Q: The target is the UPF0235 protein CVT80_05070 from Alphaproteobacteria: MAARPRVSAEFDPAPFLDGTPFAVRATPRAGAEALRCEPGPPPVLHVRVTAPPDAGRANAAVVALLARALGVPKTRLELLRGGSGRDKLFRVRP

The starting antibody Fv has heavy (HC) and light (LC) chains, each numbered sequentially: VH: QVQLVQSGAEVKKPGSSVKVSCKASGGDFYDHFNSWVRQAPGQGLEYLGEVFQKYRLENYNKKFKGRVTITADKSTSTAYMELSSLRSEDTAVYYCARLDLTLKGDLIFPEYWGQGTMVTVSS VL: DVVMTQSPLSLPVTLGQPASISCRSSQSVEDDYGVPYVNWFQQRPGQSPRRLIYKISERDSGVPDRFSGSGSGTDFTLKISRVEAEDVGVYYCMQNHDDIYTFGQGTKLEIK

Modelled complex:
Amino acid sequence: MAARPRVSAEFDPAPFLDGTPFAVRATPRAGAEALRCEPGPPPVLHVRVTAPPDAGRANAAVVALLARALGVPKTRLELLRGGSGRDKLFRVRP
Amino acid sequence: QVQLVQSGAEVKKPGSSVKVSCKASGGDFYDHFNSWVRQAPGQGLEYLGEVFQKYRLENYNKKFKGRVTITADKSTSTAYMELSSLRSEDTAVYYCARLDLTLKGDLIFPEYWGQGTMVTVSS
Amino acid sequence: DVVMTQSPLSLPVTLGQPASISCRSSQSVEDDYGVPYVNWFQQRPGQSPRRLIYKISERDSGVPDRFSGSGSGTDFTLKISRVEAEDVGVYYCMQNHDDIYTFGQGTKLEIK
């Protein structure tokens, strides 16, 4: 049974849904999945995943968590940069 | 339509540095990717690096081992690529490119290229 | 490091005939969630490069529909359905998976 990510009840996904790129800071091998928004400008989504730090598995976990938190299908998320690093740039495709 | 206009040709000696400028006619470089690519005479394209200043993202081709620095001046809408410790094999045309990330709703972000700057390294 | 290998390197074509350019990567350039990271560029004689195709098959704005891209895994293709005189130039594939950008060697397309 997958652990539910911790997302603040006050998290507002709307600023991230208009196709404007946004920053993500990923932390792999965390104890639990979580998302926190560091306010801007520019805002940064801090994403914690339990997946190991190898880029493929960590990236898949980050995309799955973002899709749930933002309320969009995974196929609308585009990883623009940072495939192998902790600092990533995403957008939600229209 | 955005135009990227690069500085003129340069002749340099080995061991020196060159700084090529790239001025945008529409907007600055702050919230766009600025990429640099070179082409030695008769050769193919080679990536140098890119910068996205808004998020402090930098990617440099490891082949150049820290010799490349990409910066921008928001007030003049001008990006710069500096290549240090020049060698004869650095003789090439250097191209500036910008991937525009502020056009909301676009399926594909537009990409613009400068006209190129010839840098010749000779003793 | 990913190596992109193009074939052919020289491609003479009769006006109005199709052309096909192959590009192979040394390892997969697809993401775990299936997002492909292969682009195609055109460089006309004496000009700067121009992006034609984004993400394997998405044509950039203003690119004629006679250009198409396809492929998956390690094998990618650019096709021109009917070559025109303005298509003369060098074509490059490029991968940007994991932000390690590499170009193929280029394919010089000429009218014979």
């Amino acid at each position: 049974m997958a652990a539910r990510p911790r997302v603040s009840a006050e998290f507002d996904p709307a600023p991230f849904l208009d196709g404007t790129p946004f920053a993500v800071r990923a932390t792999p091998r965390a104890g639990a999945e979580a998302l926190r928004c560091e306010p801007g400008p520019p805002p940064v989504l801090h994403v914690r995943v339990t997946a190991p730090p190898d880029a493929g598995r960590a990236n898949a976990a980050v995309v799955a968590l973002l899709a749930r938190a933002l309320g969009v299908p995974k196929t609308r998320l585009e990883l623009l940069r940072g495939g192998s690093g902790r600092d990533k740039l995403f957008r939600v495709r229209p | 339509q955005v135009q990227l206009v690069q500085s003129g040709a340069e002749v340099k000696k080995p061991g020196s540095s060159v700084k090529v400028s790239c001025k945008a006619s529409g907007g600055d470089f702050y919230d766009h990717f600025n990429s640099w690519v070179r082409q030695a005479p008769g050769q193919g394209l080679e990536y140098l690096g890119e910068v996205f200043q808004k998020y402090r993202l930098e990617n440099y081709n490891k082949k150049f081992k820290g010799r490349v620095t990409i910066t921008a001046d928001k007030s003049t809408s001008t990006a710069y690529m500096e290549l240090s410790s020049l060698r004869s094999e650095d003789t090439a045309v250097y191209y500036c490119a910008r991937l525009d990330l502020t056009l909301k709703g676009d399926l594909i972000f537009p990409e613009y290229w400068g006209q190129g700057t010839m840098v010749t390294v000779s003793s | 490091d990913v190596v992109m290998t193009q074939s052919p390197l020289s491609l003479p074509v009769t006006l109005g005939q199709p052309a096909s350019i192959s590009c192979r990567s040394s390892q997969s350039v697809e993401d775990d969630y299936g997002v492909p990271y292969v682009n195609w560029f055109q460089q006309r004689p004496g000009q700067s490069p121009r992006r034609l195709i984004y993400k394997i098959s998405e044509r950039d704005s203003g690119v004629p529909d006679r250009f198409s891209g396809s492929g998956s895994g390690t094998d990618f293709t650019l096709k021109i359905s009917r070559v025109e005189a303005e298509d003369v130039g060098v074509y490059y594939c490029m991968q940007n998976h994991d932000d390690i950008y590499t170009f193929g060697q280029g394919t010089k397309l000429e009218i014979k």

A: Every structure and effect described here comes from a computed assessment of the interface, not from measurement.

Q: HC Lys104, in CDR-H3, lies against target Asp18 and forms a salt bridge with it. How does alanine in its place affect the bound state?

A: The bound state is predicted to be greatly destabilised, so the starting design remains the template. No reliable binding arrangement emerges. Alanine has neither lysine's charge nor its reach, and either loss could matter.

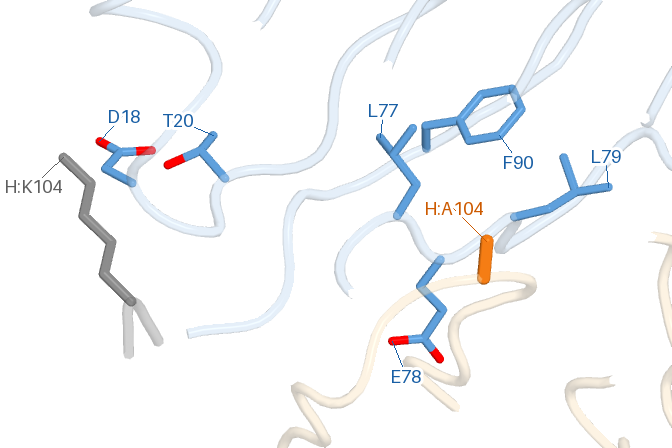
Alanine in place of HC Lys104, overlaid on the earlier pose near target Asp18 and Thr20, with the old side chain gray, the new one orange and target residues blue. The close-ups each come from a single predicted structure, whose polar contacts are dashed; the description keeps to bonds found in a majority of the models.

Q: HC Tyr55, in CDR-H2, hydrogen-bonds to the backbone of target Pro21 and touches target Phe22, Ala23, Pro42 and Leu89. How does phenylalanine in its place alter the interaction?

A: The modelled interaction is enhanced, and this variant becomes the template. The hydrogen bond goes, but the ring rests against all five residues. HC Phe52 also gains contact with target Pro21, and HC Leu57 with target Arg81. This largely nonpolar patch probably suits a ring with no hydroxyl to bury.

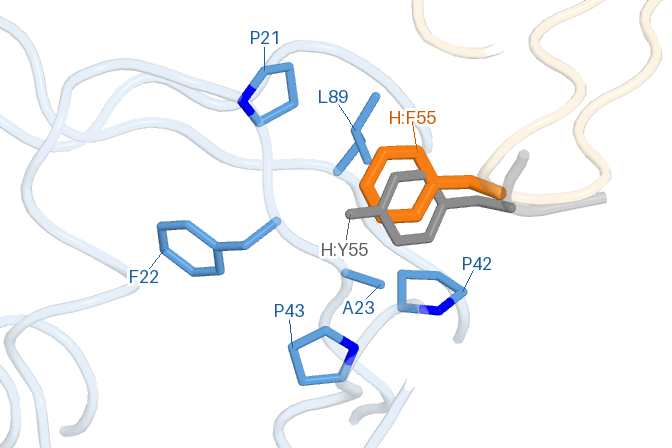
Phenylalanine in place of HC Tyr55, with target Pro21, Phe22, Ala23, Pro42 and Leu89.

Q: LC Tyr37, in CDR-L1, hydrogen-bonds to the backbone of target Leu79. Would histidine in its place improve our hit?

A: No, it is predicted to be a lateral change, and the template stays. Histidine only grazes target Leu79, while LC Asp32 picks up target Asn59. The hydrogen bond seems dispensable, or its loss is offset.

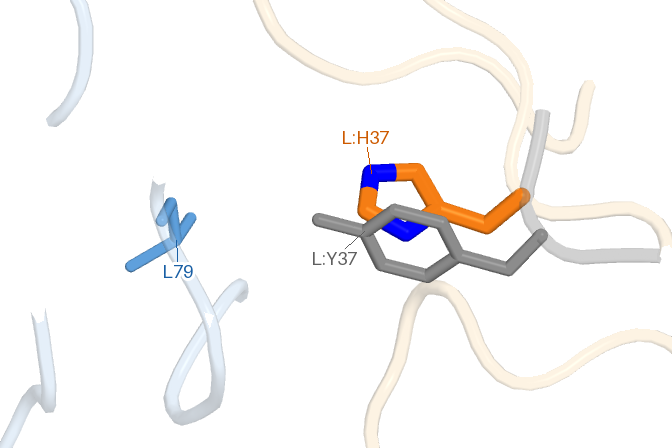
Histidine in place of LC Tyr37, with target Leu79.

Q: HC Phe33, in CDR-H1, sits against target Arg81 and Leu89. What is the effect of tryptophan in its place?

A: Strongly unfavourable: predicted binding suffers badly, and phenylalanine stays. The complex is too uncertain for contacts to be read, but the larger double ring may not fit the available space.

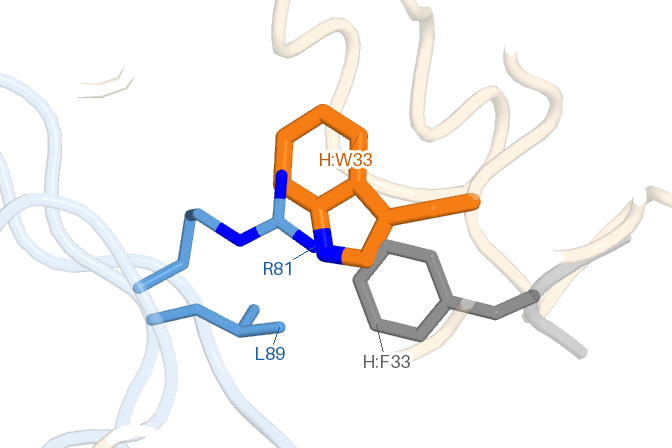
Tryptophan in place of HC Phe33, with target Arg81 and Leu89.

Q: Next come proline in place of HC Leu57, which contacts target Arg81 from CDR-H2, and glutamate in place of HC Gly105, which brushes target Pro94 from CDR-H3. Would dropping this variant mean missing a better binder?

A: No, drop it; expected binding declines steeply, with no dependable pose. Proline restricts the backbone, and losing glycine removes flexibility, so either replacement could distort its loop. Their effects cannot be separated.

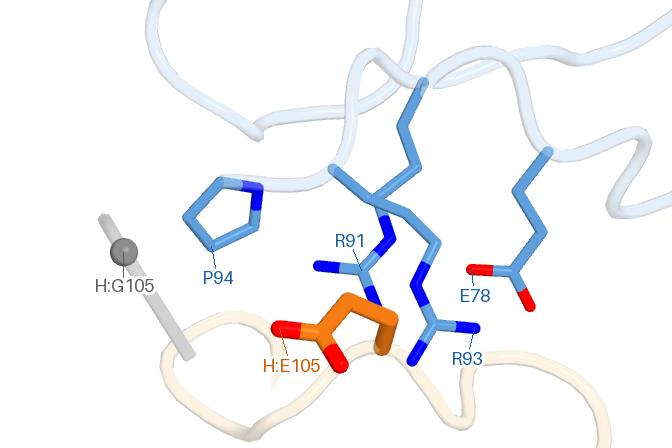
Glutamate in place of HC Gly105, overlaid on the earlier pose, with target Glu78, Arg91, Arg93 and Pro94.

Q: LC Glu58, in CDR-L2, forms a salt bridge with target Arg93. Would a variant with aspartate in its place outcompete the template?

A: Plausibly not; they look evenly matched in the predictions, so glutamate stays. The shorter aspartate keeps the negative charge but makes no lasting target contact, suggesting that the bridge itself contributes little.

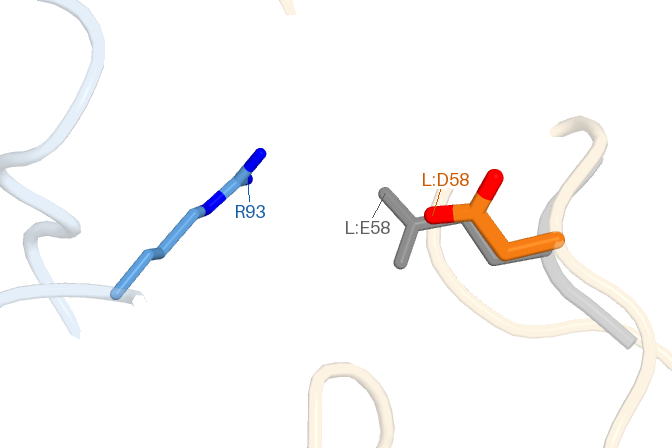
Aspartate in place of LC Glu58, with target Arg93.

Q: And how does arginine in place of LC Glu58, that same partner of target Arg93, affect the bound state?

A: The computed bound state is destabilised, and the template is unchanged. Arginine finds no stable partner and the binder shifts. HC Leu101, Lys104 and Phe109 lose their respective packing with target Pro21, Asp18 and Arg91. HC Leu57 gains target Leu89, but HC Asp106 approaches the like-charged target Glu78. Since aspartate loses the bridge harmlessly, the likelier problem is added positive charge near target Arg93.

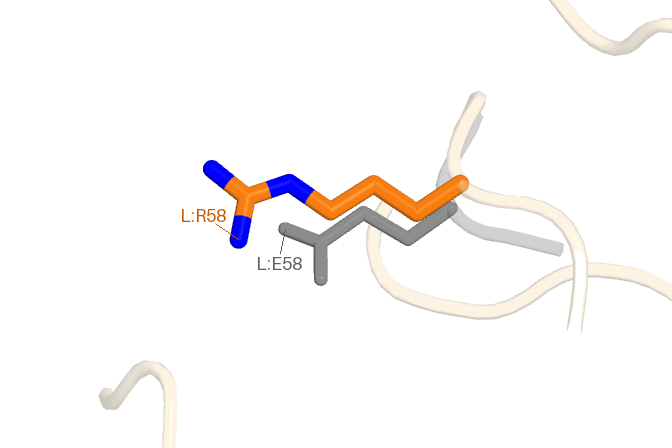
Arginine in place of LC Glu58, with the old binder overlaid on the new pose and no target residue near enough to draw.

Q: In CDR-L3, take leucine in place of LC Asn96, which has no consistent target contact, and asparagine in place of LC Asp98, which skims target Gly83 and Ser84. How does the interaction change?

A: The predicted interaction is enhanced, and both replacements join the template. LC Leu96 now lies against target Arg81, while LC Asn98 just reaches target Ser84. HC Leu57 gains target Leu89 and LC Tyr37 gains target Leu80, although LC Asp32 leaves target Gly56. Leucine may suit the hydrocarbon stretch of the arginine side chain, but neither replacement can be credited alone.

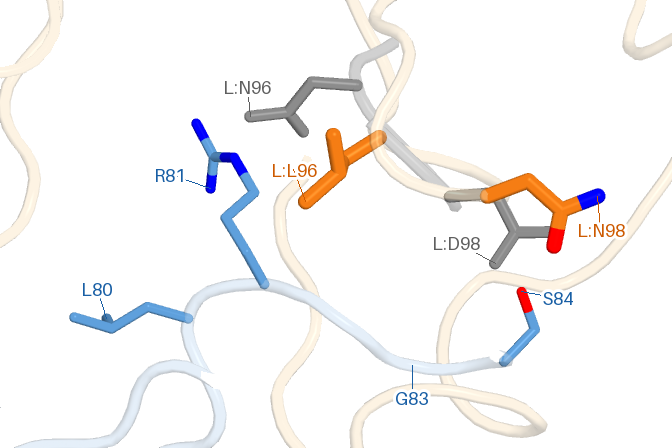
Leucine in place of LC Asn96 and asparagine in place of LC Asp98, with target Leu80, Arg81, Gly83 and Ser84.

Q: HC Lys54, in CDR-H2, rests on target Pro42. Would tyrosine in its place improve on the template?

A: No, it is a large predicted setback, so lysine stays. Tyrosine touches target Pro41 and Pro42, but the binder moves. HC Phe52 loses target Pro21, LC Tyr37 loses target Leu80, and LC Leu96 loses target Arg81. CDR-H3 makes new contacts with target Leu80 and Arg91, yet also brings HC Asp106 near target Glu78. Accommodating the ring may cost the fit elsewhere.

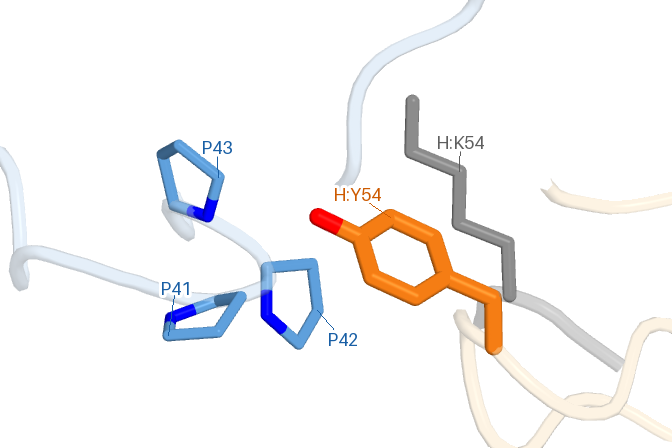
Tyrosine in place of HC Lys54, with target Pro41, Pro42 and Pro43.

Q: What is the effect of arginine in place of HC Lys104, now only grazing target Asp18, together with glutamate in place of LC Gly34, a CDR-L1 residue with no regular target contact?

A: Neutral: modelled binding is essentially unaltered, and neither is carried forward. HC Arg104 makes no persistent contact, while LC Glu34 meets target Leu79. The replacements may each matter little, or they may cancel out.

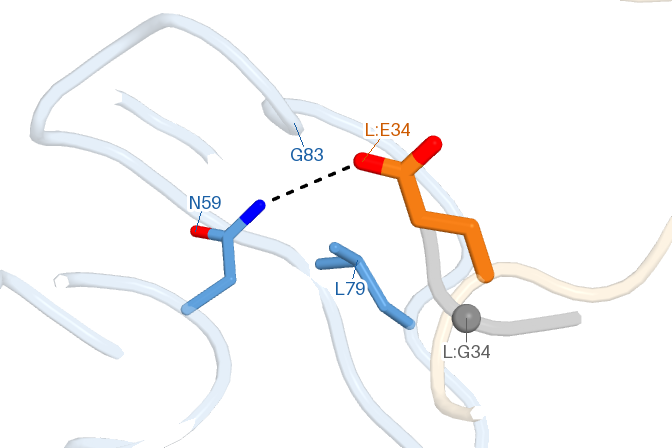
Glutamate in place of LC Gly34, with target Asn59, Leu79 and Gly83.

Q: Now pair glutamate in place of the non-contacting LC Gly34 with tryptophan in place of LC Tyr37, which leans on target Leu80. Would leaving this out cost us a better binder?

A: No, it is expected to bind about the same, so the template stands. Glutamate again meets target Leu79, and tryptophan keeps the contact with target Leu80. LC position 37 appears to tolerate different rings.

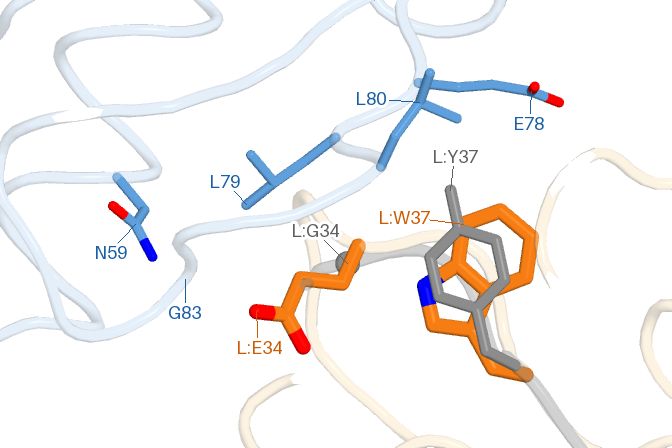
Glutamate in place of LC Gly34 and tryptophan in place of LC Tyr37, with target Glu78, Leu79 and Leu80.

Q: HC Phe33 and HC Leu57 both touch target Arg81 and Leu89. Would leucine in place of the first and methionine in place of the second outcompete the template?

A: No, the variant is predicted to lose and is set aside. Methionine keeps both contacts, but HC Leu33 retains only a faint touch on target Arg81. LC Lys55 loses its salt bridge with target Glu78, and LC Tyr37 leaves target Leu80, despite new CDR-H3 contacts with target Arg81 and Arg91. Losing the ring is a plausible cause, though it is not isolated here.

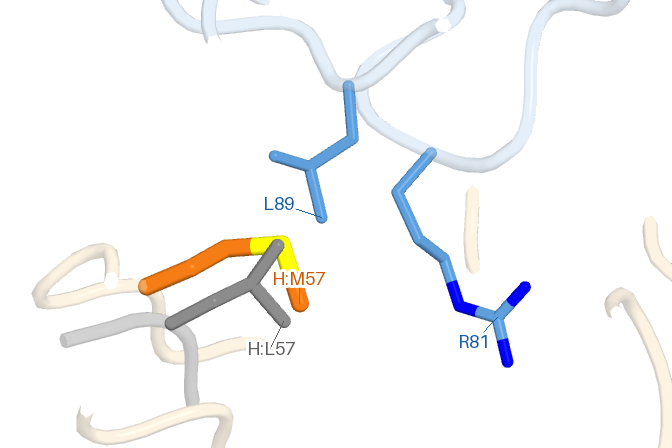
Methionine in place of HC Leu57, with target Arg81 and Leu89.

Q: How does the bound state respond to tyrosine in place of HC Lys54, which contacts target Pro42, plus methionine in place of HC Leu57, which contacts target Arg81 and Leu89?

A: It is destabilised in the prediction, and neither replacement is kept. Those local contacts survive, but the binder shifts. HC Leu107 gains target Leu80 and Arg91, while HC Phe52 loses target Pro21 and LC Tyr37 loses target Leu80. Both losses also occur with tyrosine alone, which points to the ring, although this setback is smaller.

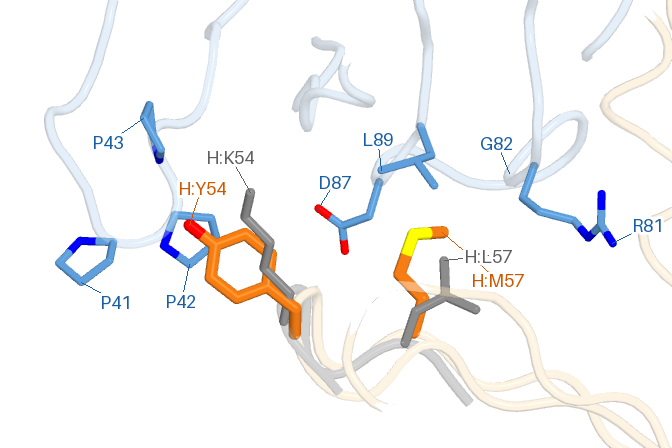
Tyrosine in place of HC Lys54 and methionine in place of HC Leu57, with target Pro41, Pro42, Arg81 and Leu89.

Q: LC Val35, in CDR-L1, sits against target Glu78. How does threonine in its place alter the interaction?

A: It leaves the computed interaction about the same, and valine stays. Threonine lightly touches target Glu78 and Leu79. Its similar size and branching probably make it an adequate stand-in.

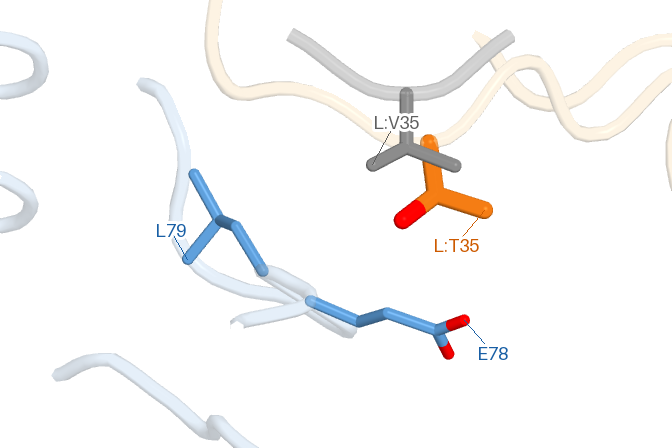
Threonine in place of LC Val35, with target Glu78 and Leu79.

Q: Consider valine in place of HC Phe55, which covers target Pro21, Phe22, Ala23, Pro42 and Leu89, with proline in place of LC Tyr33, which brushes target Leu79 from CDR-L1. Would that improve our hit?

A: No, a major setback is predicted, and the template holds. Valine keeps only target Ala23, while proline settles against target Leu79. The binder is displaced: HC Phe52 loses target Pro21 and Leu89, HC Leu57 trades target Arg81 for Asp87, and HC Arg56 meets the like-charged target Arg25. Valine is probably too small for the patch, though proline may contribute.

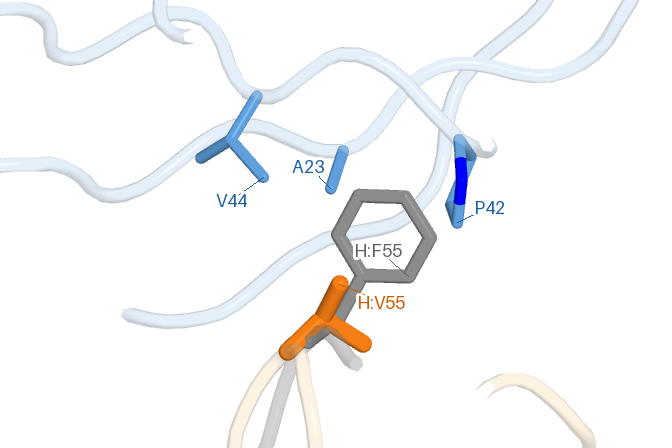
Valine in place of HC Phe55, with the old binder overlaid on the new pose, near target Ala23, Pro42 and Val44.

Q: Which design is best overall?

A: The one with phenylalanine in place of HC Tyr55, leucine in place of LC Asn96 and asparagine in place of LC Asp98. It has a confidently modelled interface and is predicted to bind far better than the start: VH: QVQLVQSGAEVKKPGSSVKVSCKASGGDFYDHFNSWVRQAPGQGLEYLGEVFQKFRLENYNKKFKGRVTITADKSTSTAYMELSSLRSEDTAVYYCARLDLTLKGDLIFPEYWGQGTMVTVSS VL: DVVMTQSPLSLPVTLGQPASISCRSSQSVEDDYGVPYVNWFQQRPGQSPRRLIYKISERDSGVPDRFSGSGSGTDFTLKISRVEAEDVGVYYCMQLHNDIYTFGQGTKLEIK

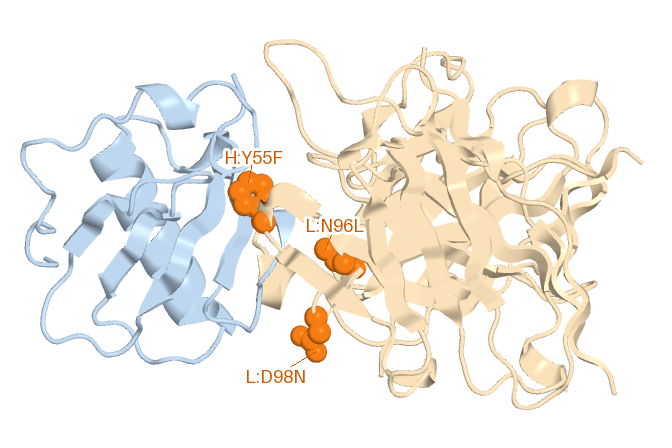
The whole final complex, with the target pale blue, the binder pale orange and side chains that differ from the start as orange spheres.

Q: What does this target want from a binder?

A: The predictions favour nonpolar rings at HC 52 and 55 over the patch around target Pro21 and Leu89. They also favour enclosing target Arg81, with HC Phe33, HC Leu57 and LC Leu96 supplying nonpolar contact and HC Glu50 pairing with its charge. LC Asp99 adjoins it too and hydrogen-bonds to the backbone of target Gly82. Further along, HC Leu103 covers target Arg91, Arg93 and Pro94, and LC Lys55 pairs with target Glu78.

LC 35 and 37 appear tolerant of similar side chains, and either acidic residue serves at LC 58. The predictions favour keeping a long, positive side chain at HC 104, and avoiding tryptophan at HC 33, tyrosine at HC 54 and arginine at LC 58. On the weaker evidence of paired replacements, they also discourage shrinking HC Phe33 or Phe55, proline at HC 57 or LC 33, and glutamate at HC 105.